Shaping a nanobody against the phosphohistidine phosphatase SixA

A surface that mixes charged side chains with nonpolar patches is awkward to bind. Covering the patches releases water, which is favorable, but covering a charge is costly unless it finds a partner. The site considered here, a stretch of helices and loops on the phosphohistidine phosphatase SixA from a Gemmatimonadota bacterium, poses this problem to a 113-residue nanobody.

The target sequence is: MLLLLHRHASAHSADPARWPDDTERPLDEKGIDVEHRVARWVRKSDLVPDAILTSPWRRAAESAAILATETRAGALPARCEALAAPPDLEELRHALRRTDGARSVALVGHEPWLGELASLLLTGDPRRVKVDLPKSGVVGLEVEATLDGRTSLLFMMRPKQL

The starting nanobody is: QVQLQESGGGLVQPGGSLRLSCAASGTILNNFDMGWYRQAPGKERELVASIIRGRYTLYAESVEGRFTISRDNVKNTLYLQMNSLKPEDTAMYYCRDMVKFSWGQGTQVTVSS

Predicted structure:
């Protein structure tokens, strides 16, 4: 299974007066533009996911919506609460079973948790390797669908390299 | 919670047109993140069109050039203008809030001679 770890795009700065619930804070204009470019790169690189799981936080959900739309994946982005918390492999296994034999899955979420998930999958320890995933960045992993086998690091893409 | 109600489906001949509406309640959407999906019998739901932040519109290849997604912020309503309809457009059509993951109940579109 190809697993794409995708950090949400740039969002407005925290502002309790505008967004008293910080999970409702949306992408900024720069983030939207960069996310479109990254999503086009995903399409052009033949990395279009069969399924998209996203944190329910607005900045992640908006990034997932742009990814789905620009890649023309047809995939329905689905909410995954596990992506709005520190990595939990049992919760992630449960979420991946709902993708019903998908050969590629995008996980749209946040730092530090996506970097910790990458380290956990690669080494068995969420903190052994620091994965510095920028906003709109993508890490490509090859995994067993059960997440209990060997994980291969395929690539890391930083948006400024596009 | 966003509540969504689709309308405007019906029976139409090939080459005809329909306009679907999706009324949203419970939230005033200044930055619309909405989509239209469809499900034909025996198939999975598929993305038809989306509008992101009320501005970025994209379409499935099968409908590009025939369908237009749009919105009315004052009425809090999403539209899908469907032109040059084909039998393969026959499906239940759903609107979705792509941030709150809410669905409408759907409206049937049937394209048949």
């Amino acid at each position: 299974m190809l697993l794409l770890l995708h950090r949400h795009a740039s969002a407005h700065s925290a502002d309790p007066a505008r967004w008293p619930d910080d999970t409702e804070r949306p992408l900024d204009e720069k983030g939207i533009d960069v996310e479109h470019r990254v999503a086009r790169w995903v399409r052009k690189s033949d990395l279009v996911p069969d399924a998209i799981l996203t944190s329910p936080w607005r900045r992640a959900a908006e990034s997932a919506a742009i990814l789905a739309t620009e890649t023309r994946a047809g995939a329905l982005p689905a909410r995954c609460e596990a992506l709005a918390a520190p990595p939990d492999l049992e919760e992630l296994r449960h979420a991946l079973r709902r993708t019903d034999g998908a050969r590629s899955v995008a996980l749209v979420g946040h730092e530090p948790w996506l970097g910790e998930l990458a380290s956990l999958l690669l080494t068995g320890d969420p903190r052994r390797v620091k994965v510095d995933l920028p906003k709109s960045g993508v890490v490509g992993l090859e995994v067993e669908a059960t997440l209990d086998g060997r994980t291969s690091l395929l690539f890391m893409m930083r948006p400024k390299q596009l | 919670q966003v509540q969504l109600q689709e309308s405007g489906g019906g029976l139409v001949q090939p080459g005809g047109s329909l306009r679907l509406s999706c009324a949203a309640s419970g939230t005033i959407l200044n930055n619309f993140d909405m989509g239209w999906y469809r499900q034909a019998p025996g198939k999975e739901r598929e993305l038809v069109a989306s509008i992101i932040r009320g501005r970025y519109t994209l379409y499935a290849e099968s409908v590009e050039g025939r369908f237009t997604i749009s919105r009315d912020n004052v009425k809090n309503t999403l539209y899908l203008q469907m032109n040059s309809l084909k039998p393969e457009d026959t499906a239940m059509y759903y609107c979705r809030d792509m941030v709150k993951f809410s669905w409408g109940q759907g409206t049937q579109v049937t394209v048949s001679s």

All structures and outcomes here are computed, not measured in an assay. Residues are numbered sequentially along each chain, not by an antibody scheme. Each variant is made from and compared with the parent sequence, meaning the best design so far.

At the start, the binder's CDR2 loop lies against target helix residues including I32, I66 and T69, and its CDR3 loop covers target A61 and A65. CDR1 approaches target R58, while framework residues Y37 and W103 rest on target L76.

The first variant combines R53V and Y59N in CDR2. Against the parent sequence, it likely loses on binding. Binder R53 forms a salt bridge with target E62, hydrogen bonds to the backbone of L27 and lies against P26 and I32, whereas binder Y59 only grazes target R72. Valine lacks arginine's reach and charge, a plausible cause, but the variant has no reliable pose and the two effects cannot be separated. The starting design stays.

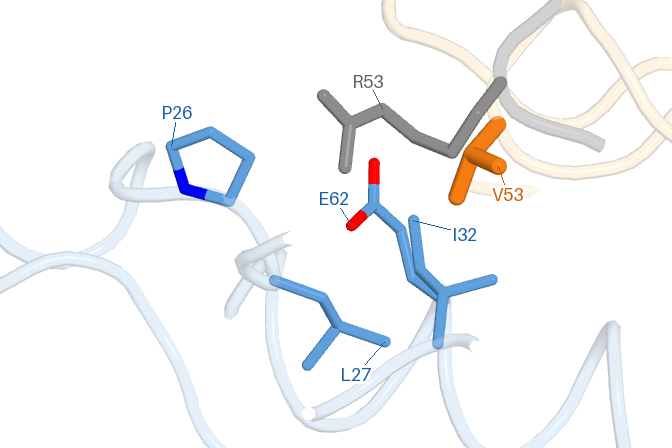
R53V, with the variant laid onto the earlier pose, shows the old side chain in gray, the new one in orange and target P26, L27, I32 and E62 in blue. Throughout, dashed lines are the polar contacts of just the one model drawn; the text follows the consensus of the predictions, so the two can differ.

The M98D variant, altered in CDR3, is predicted to lose much of its affinity. Binder M98 rests on target A65, whose methyl group offers a carboxylate no compensation for shedding water. That mismatch is a reasonable inference, although the variant cannot be placed with confidence.

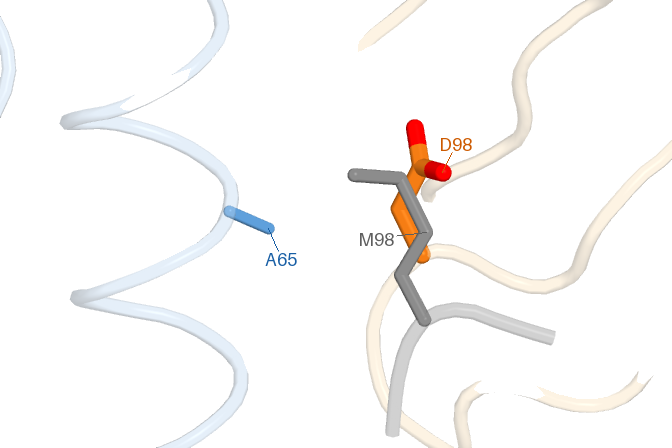
M98D is shown beside target A65.

Next comes L58N in CDR2. This binder is expected to bind more strongly than the parent sequence. The leucine touches target T69 and E70, while the asparagine keeps only T69. A small polar amide may be more comfortable than a hydrocarbon near the acidic E70. L58N is carried forward.

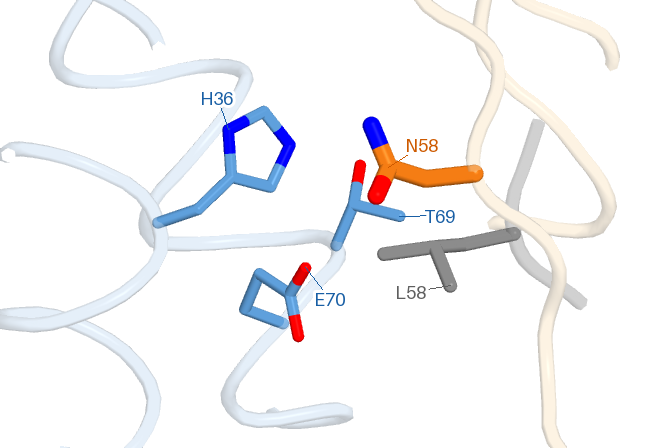
L58N is shown with target H36, T69 and E70.

Against this new parent sequence, M98D likely loses heavily on binding once more. The methionine on target A65 again gives way to a charge, and no dependable pose emerges. The change in CDR2 evidently does not rescue it.

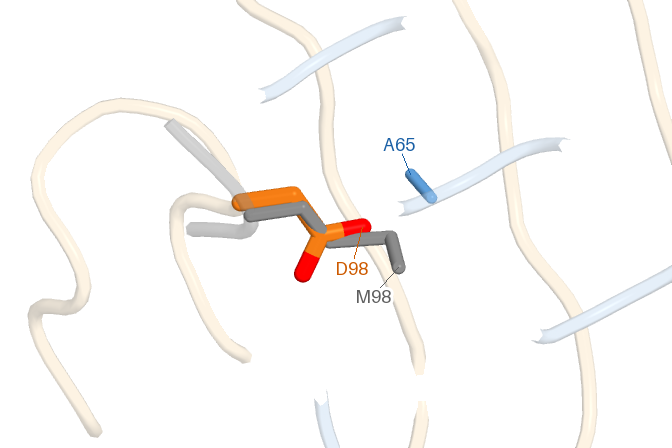
M98D is shown near target A65.

The R55S variant, in CDR2, is predicted to suffer a large drop in affinity. Binder R55 forms a salt bridge with target E29, and the short, neutral serine finds no lasting contact. In this parent sequence, the charge pair appears to help hold the loop against the helix.

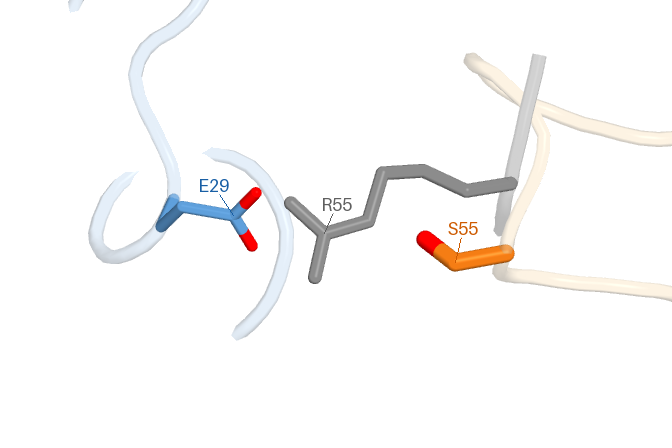
R55S is shown with target E29.

Now consider R53S in CDR2 with V99P in CDR3. This binder is expected to bind far more weakly. Serine is too short to reproduce the contacts of binder R53 with target P26, I32, E62 and the L27 backbone. Binder V99 sits against target R58 and A61, and proline there could distort the loop by restricting its backbone. With no trustworthy pose, either replacement could be responsible.

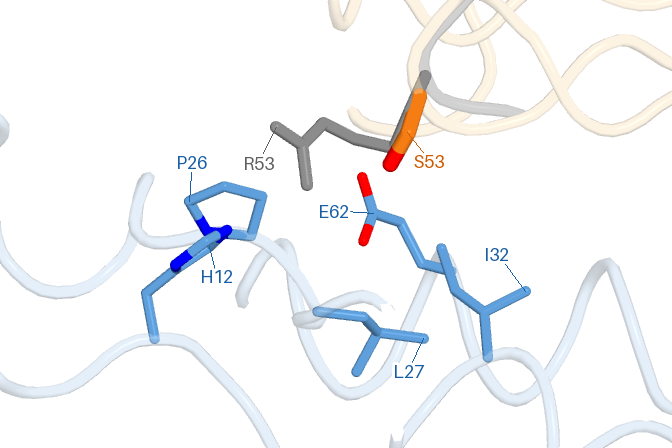
R53S is shown among target H12, P26, L27, I32 and E62.

Against the parent sequence, the CDR2 pair R55G and N58A likely loses on binding by a wide margin. Glycine gives up the salt bridge to target E29, while alanine still touches target T69. The pose shifts: binder I52 picks up target H36 and T69, but binder D33, L47 and Y56 lose their packing against target E62, T69 and I32, respectively. The result resembles that of R55S, so it says little about alanine at position 58.

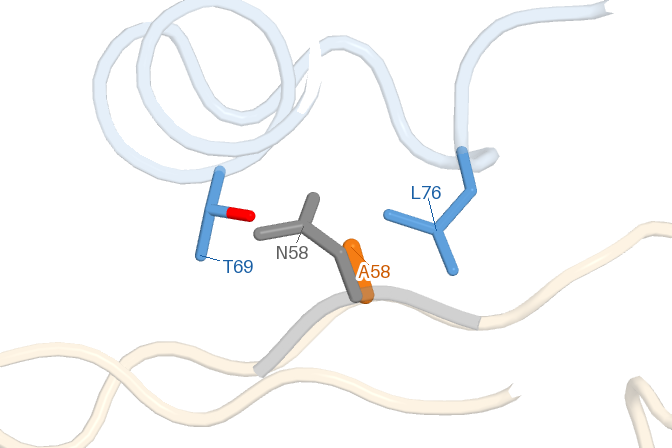
N58A is shown with target T69 and L76, with the old binder laid onto the new pose.

The M98N variant is predicted to lose a great deal of affinity. Where methionine packs against target A65, asparagine only brushes A61 and A65. Binder V99 also loses target A61, and binder R53 comes near the like charge of target R58. Since a neutral amide fares badly too, charge alone is unlikely to explain the aspartate results. Position 98 seems to need length and nonpolar surface.

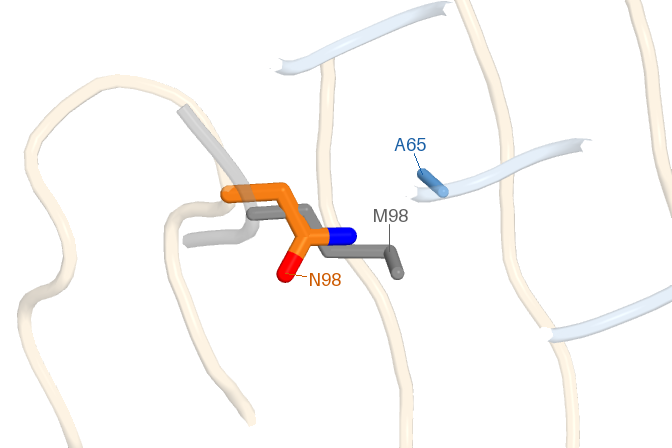
M98N is shown beside target A65.

Next is V99L in CDR3. This binder is expected to bind far more weakly than the parent sequence. Valine fits against target R58 and A61, whereas the leucine variant has no convincing placement. Leucine is longer by one carbon and branches farther from the backbone, so shape may matter here as much as hydrophobicity.

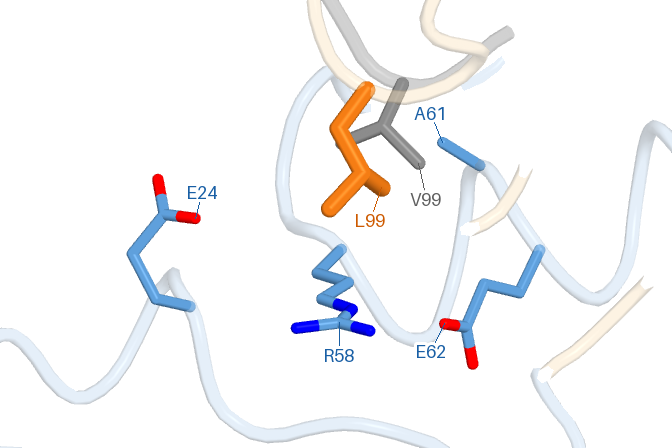
V99L is shown with target E24, R58, A61 and E62.

Against the parent sequence, D33F in CDR1 with R55G in CDR2 likely loses badly on binding. Binder D33 pairs with target R58 but also lies against the similarly charged E62. Phenylalanine trades that arrangement for packing against target E62, A65 and I66, and binder V99 exchanges target A61 for E62. Glycine again removes the bridge to target E29, which could account for the loss, so phenylalanine cannot be judged separately.

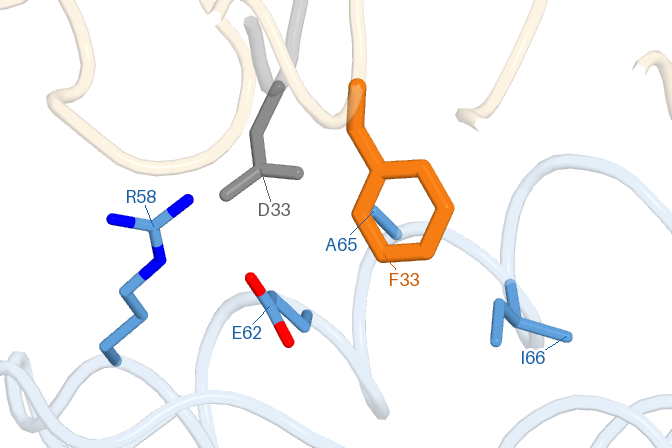
D33F is shown with target R58, E62, A65 and I66.

The variant with N31I and D33A, both in CDR1, is predicted to gain affinity. Neither new side chain does much directly. Position 31 loses its faint touch on target R58, and A33, with no bridge to R58, only skims target A65. Between them, however, binder F32 now settles against target I32, E62 and I66. That packing, together with removal of an acid beside target E62, may explain the gain, though neither replacement is tested alone.

There are costs: binder L47 leaves target T69, binder R53 loses its hydrogen bond to target L27, and binder R55 loses its bridge to target E29. A contact that seems important in one arrangement can thus be dispensable in another. Both replacements join L58N in the parent sequence.

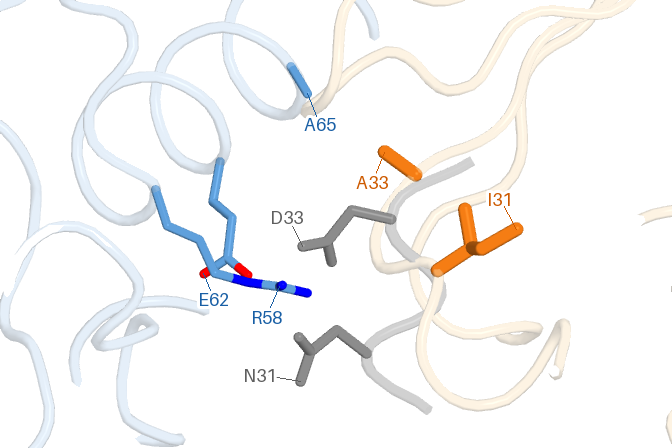
D33A and N31I are shown with target R58, E62 and A65.

Now take S50N in CDR2 with F101V in CDR3. This binder is expected to bind much more weakly. Asparagine preserves serine's hydrogen bond to target T69 and packs against it. Valine, though, keeps none of the phenylalanine's contacts with target T54, P56, A61 and R79. Binder I52 and N58 also lose packing against target A65 and R72, respectively, and binder R96 loses its hydrogen bond to the target P77 backbone. The missing ring is the likelier cause, but S50N may contribute.

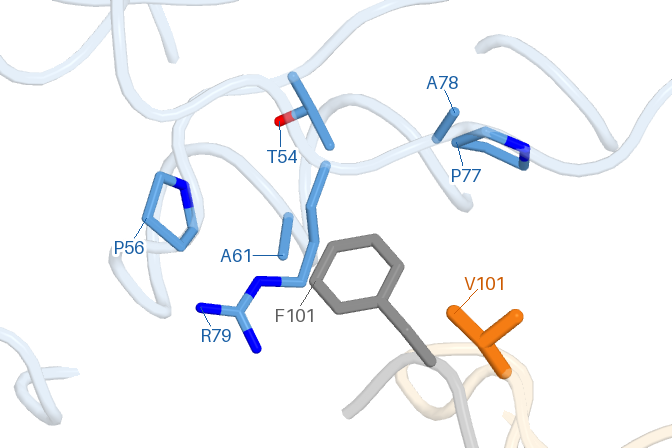
F101V is shown with target T54, P56, A61, P77, A78 and R79.

Against the parent sequence, S50Y with V99L likely loses a great deal on binding. Binder S50 hydrogen bonds to target T69, and binder V99 now nestles against target R58, A61 and E62. Both replacements add bulk, and no reliable pose results. Crowding is plausible, but V99L alone already gives a large predicted loss, leaving the effect of tyrosine unknown.

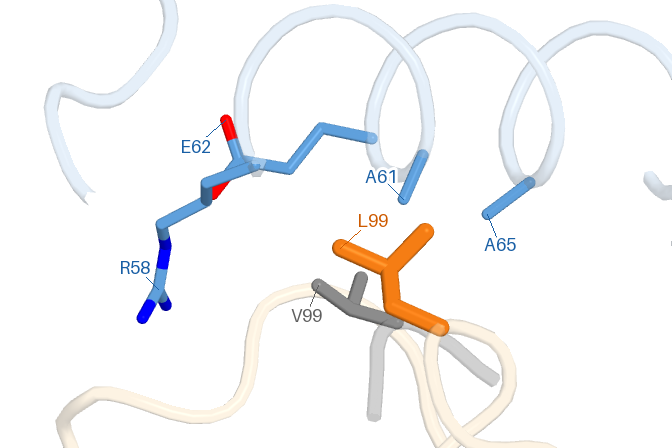
V99L is shown with target R58, A61, E62 and A65, with the variant laid onto the earlier pose.

The Y59Q variant, in CDR2, is predicted to gain substantially in affinity. Tyrosine and glutamine both merely graze target R72, so direct contacts do not explain the result. The difference appears at binder framework residue L47, which now packs against target A68 and G74 and forms a backbone-to-backbone hydrogen bond with G74. Removing the ring may let the framework settle closer to that loop. Y59Q is carried forward.

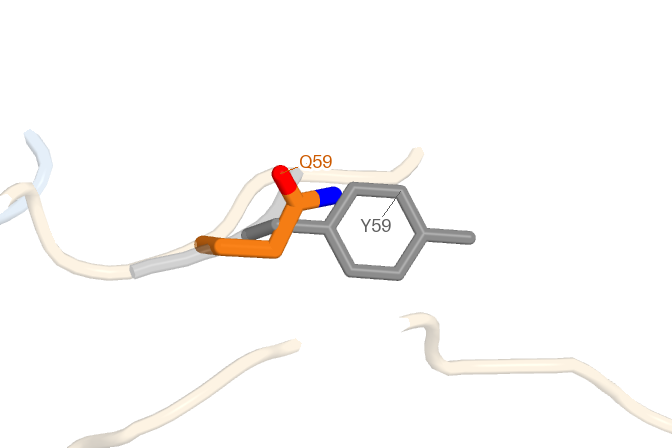
Y59Q is shown with no target residue close enough to be drawn.

Next comes F32Y in CDR1. This binder is expected to bind far more weakly than the parent sequence. Phenylalanine lies against target I32, E62 and I66, but tyrosine holds no steady contact, and binder L47 loses its grip on target A68 and G74. The only addition is a hydroxyl, which presumably lacks either room or a hydrogen-bond partner in this patch.

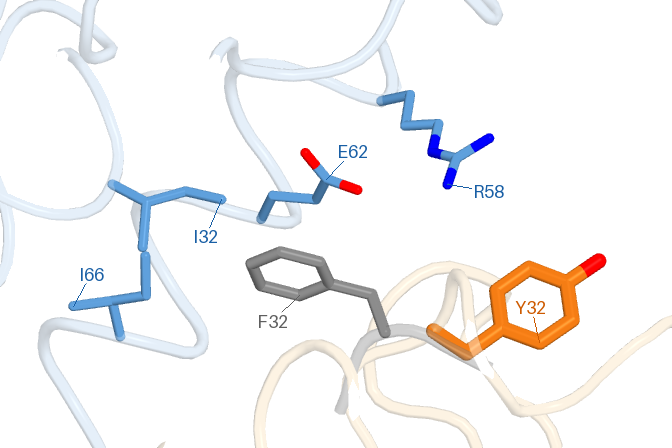
F32Y is shown with target I32, R58, E62 and I66.

Against the parent sequence, A33S in CDR1 with Y56R in CDR2 likely loses heavily on binding. Binder position 33 swaps a glancing contact with target A65 for one with E62. Binder Y56 covers target H36, T69 and E70 and hydrogen bonds to E70, whereas arginine keeps only H36 and adds a salt bridge to target D33. Binder R53 and R55 regain their links to target L27 and E29, but binder L47 lets go of target A68 and G74. The added salt bridges apparently do not repay the lost packing, though the two replacements are not separated.

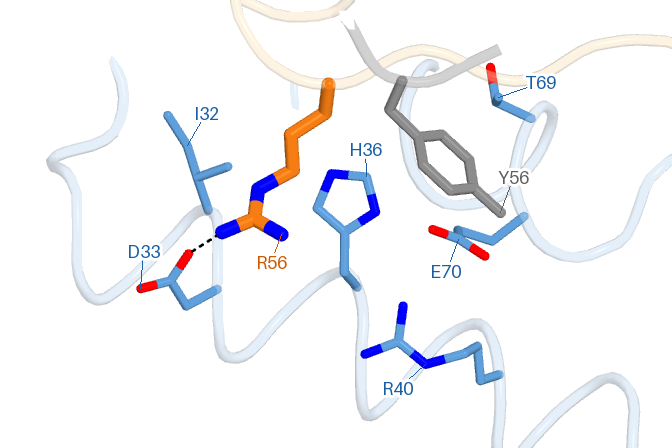
Y56R is shown with target I32, D33, H36, R40, T69 and E70.

The F101M variant, in CDR3, is predicted to lose affinity. Methionine keeps target R79 but trades T54, P56 and A61 for P77 and A78. Binder R45 gains contact with target L76, and the binder K100 backbone hydrogen bonds to target R79, yet these additions fall short. A flexible chain probably fills this space less well than a flat ring, and the parent sequence stays.

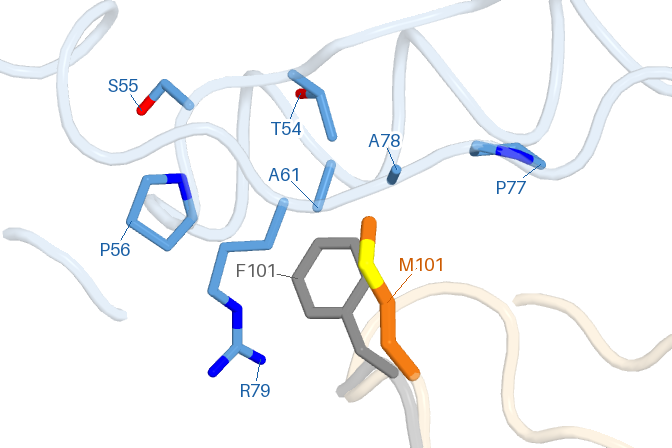
F101M is shown with target T54, S55, P56, A61, P77, A78 and R79.

The best design overall carries N31I, D33A, L58N and Y59Q. It is predicted to bind far better than the start, and its interface is modelled with confidence.

Its sequence is: QVQLQESGGGLVQPGGSLRLSCAASGTILNIFAMGWYRQAPGKERELVASIIRGRYTNQAESVEGRFTISRDNVKNTLYLQMNSLKPEDTAMYYCRDMVKFSWGQGTQVTVSS

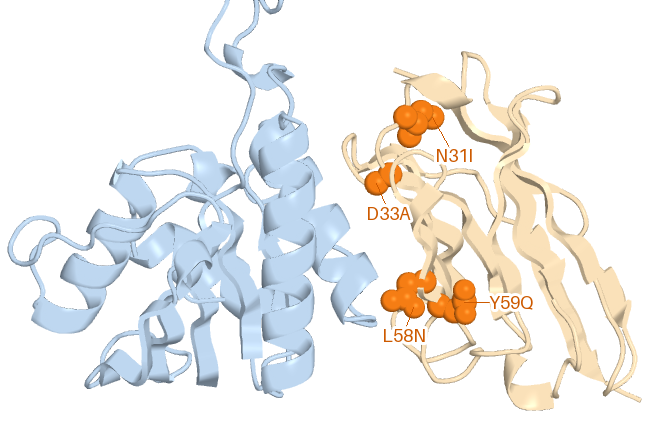
The whole final complex shows the target in pale blue, the binder in pale orange and the side chains that differ from the start as orange spheres.

The predictions favor a closely fitted nonpolar center. That means phenylalanine at binder position 32 against target I32 and I66, methionine at 98 over target A65, compact valine at 99 against target A61, and an aromatic ring at 101 among target T54, P56 and R79. The binder framework extends this surface, with L47 on target A68 and G74, and Y37 and W103 on target L76.

Around that center, the favored design uses polar partners. Binder S50 and N58 hydrogen bond to target T69, and Y56 to target E70, while binder R53, E64 and K100 pair with target E29, R72 and E24, respectively. The predictions also favor glutamine over tyrosine at binder position 59, and isoleucine at 31 together with alanine at 33, apparently for what these allow other residues to do. They argue against short polar side chains at 98, leucine at 99, a ring hydroxyl at 32, removal of the ring at 101, and giving up fitted packing for extra salt bridges.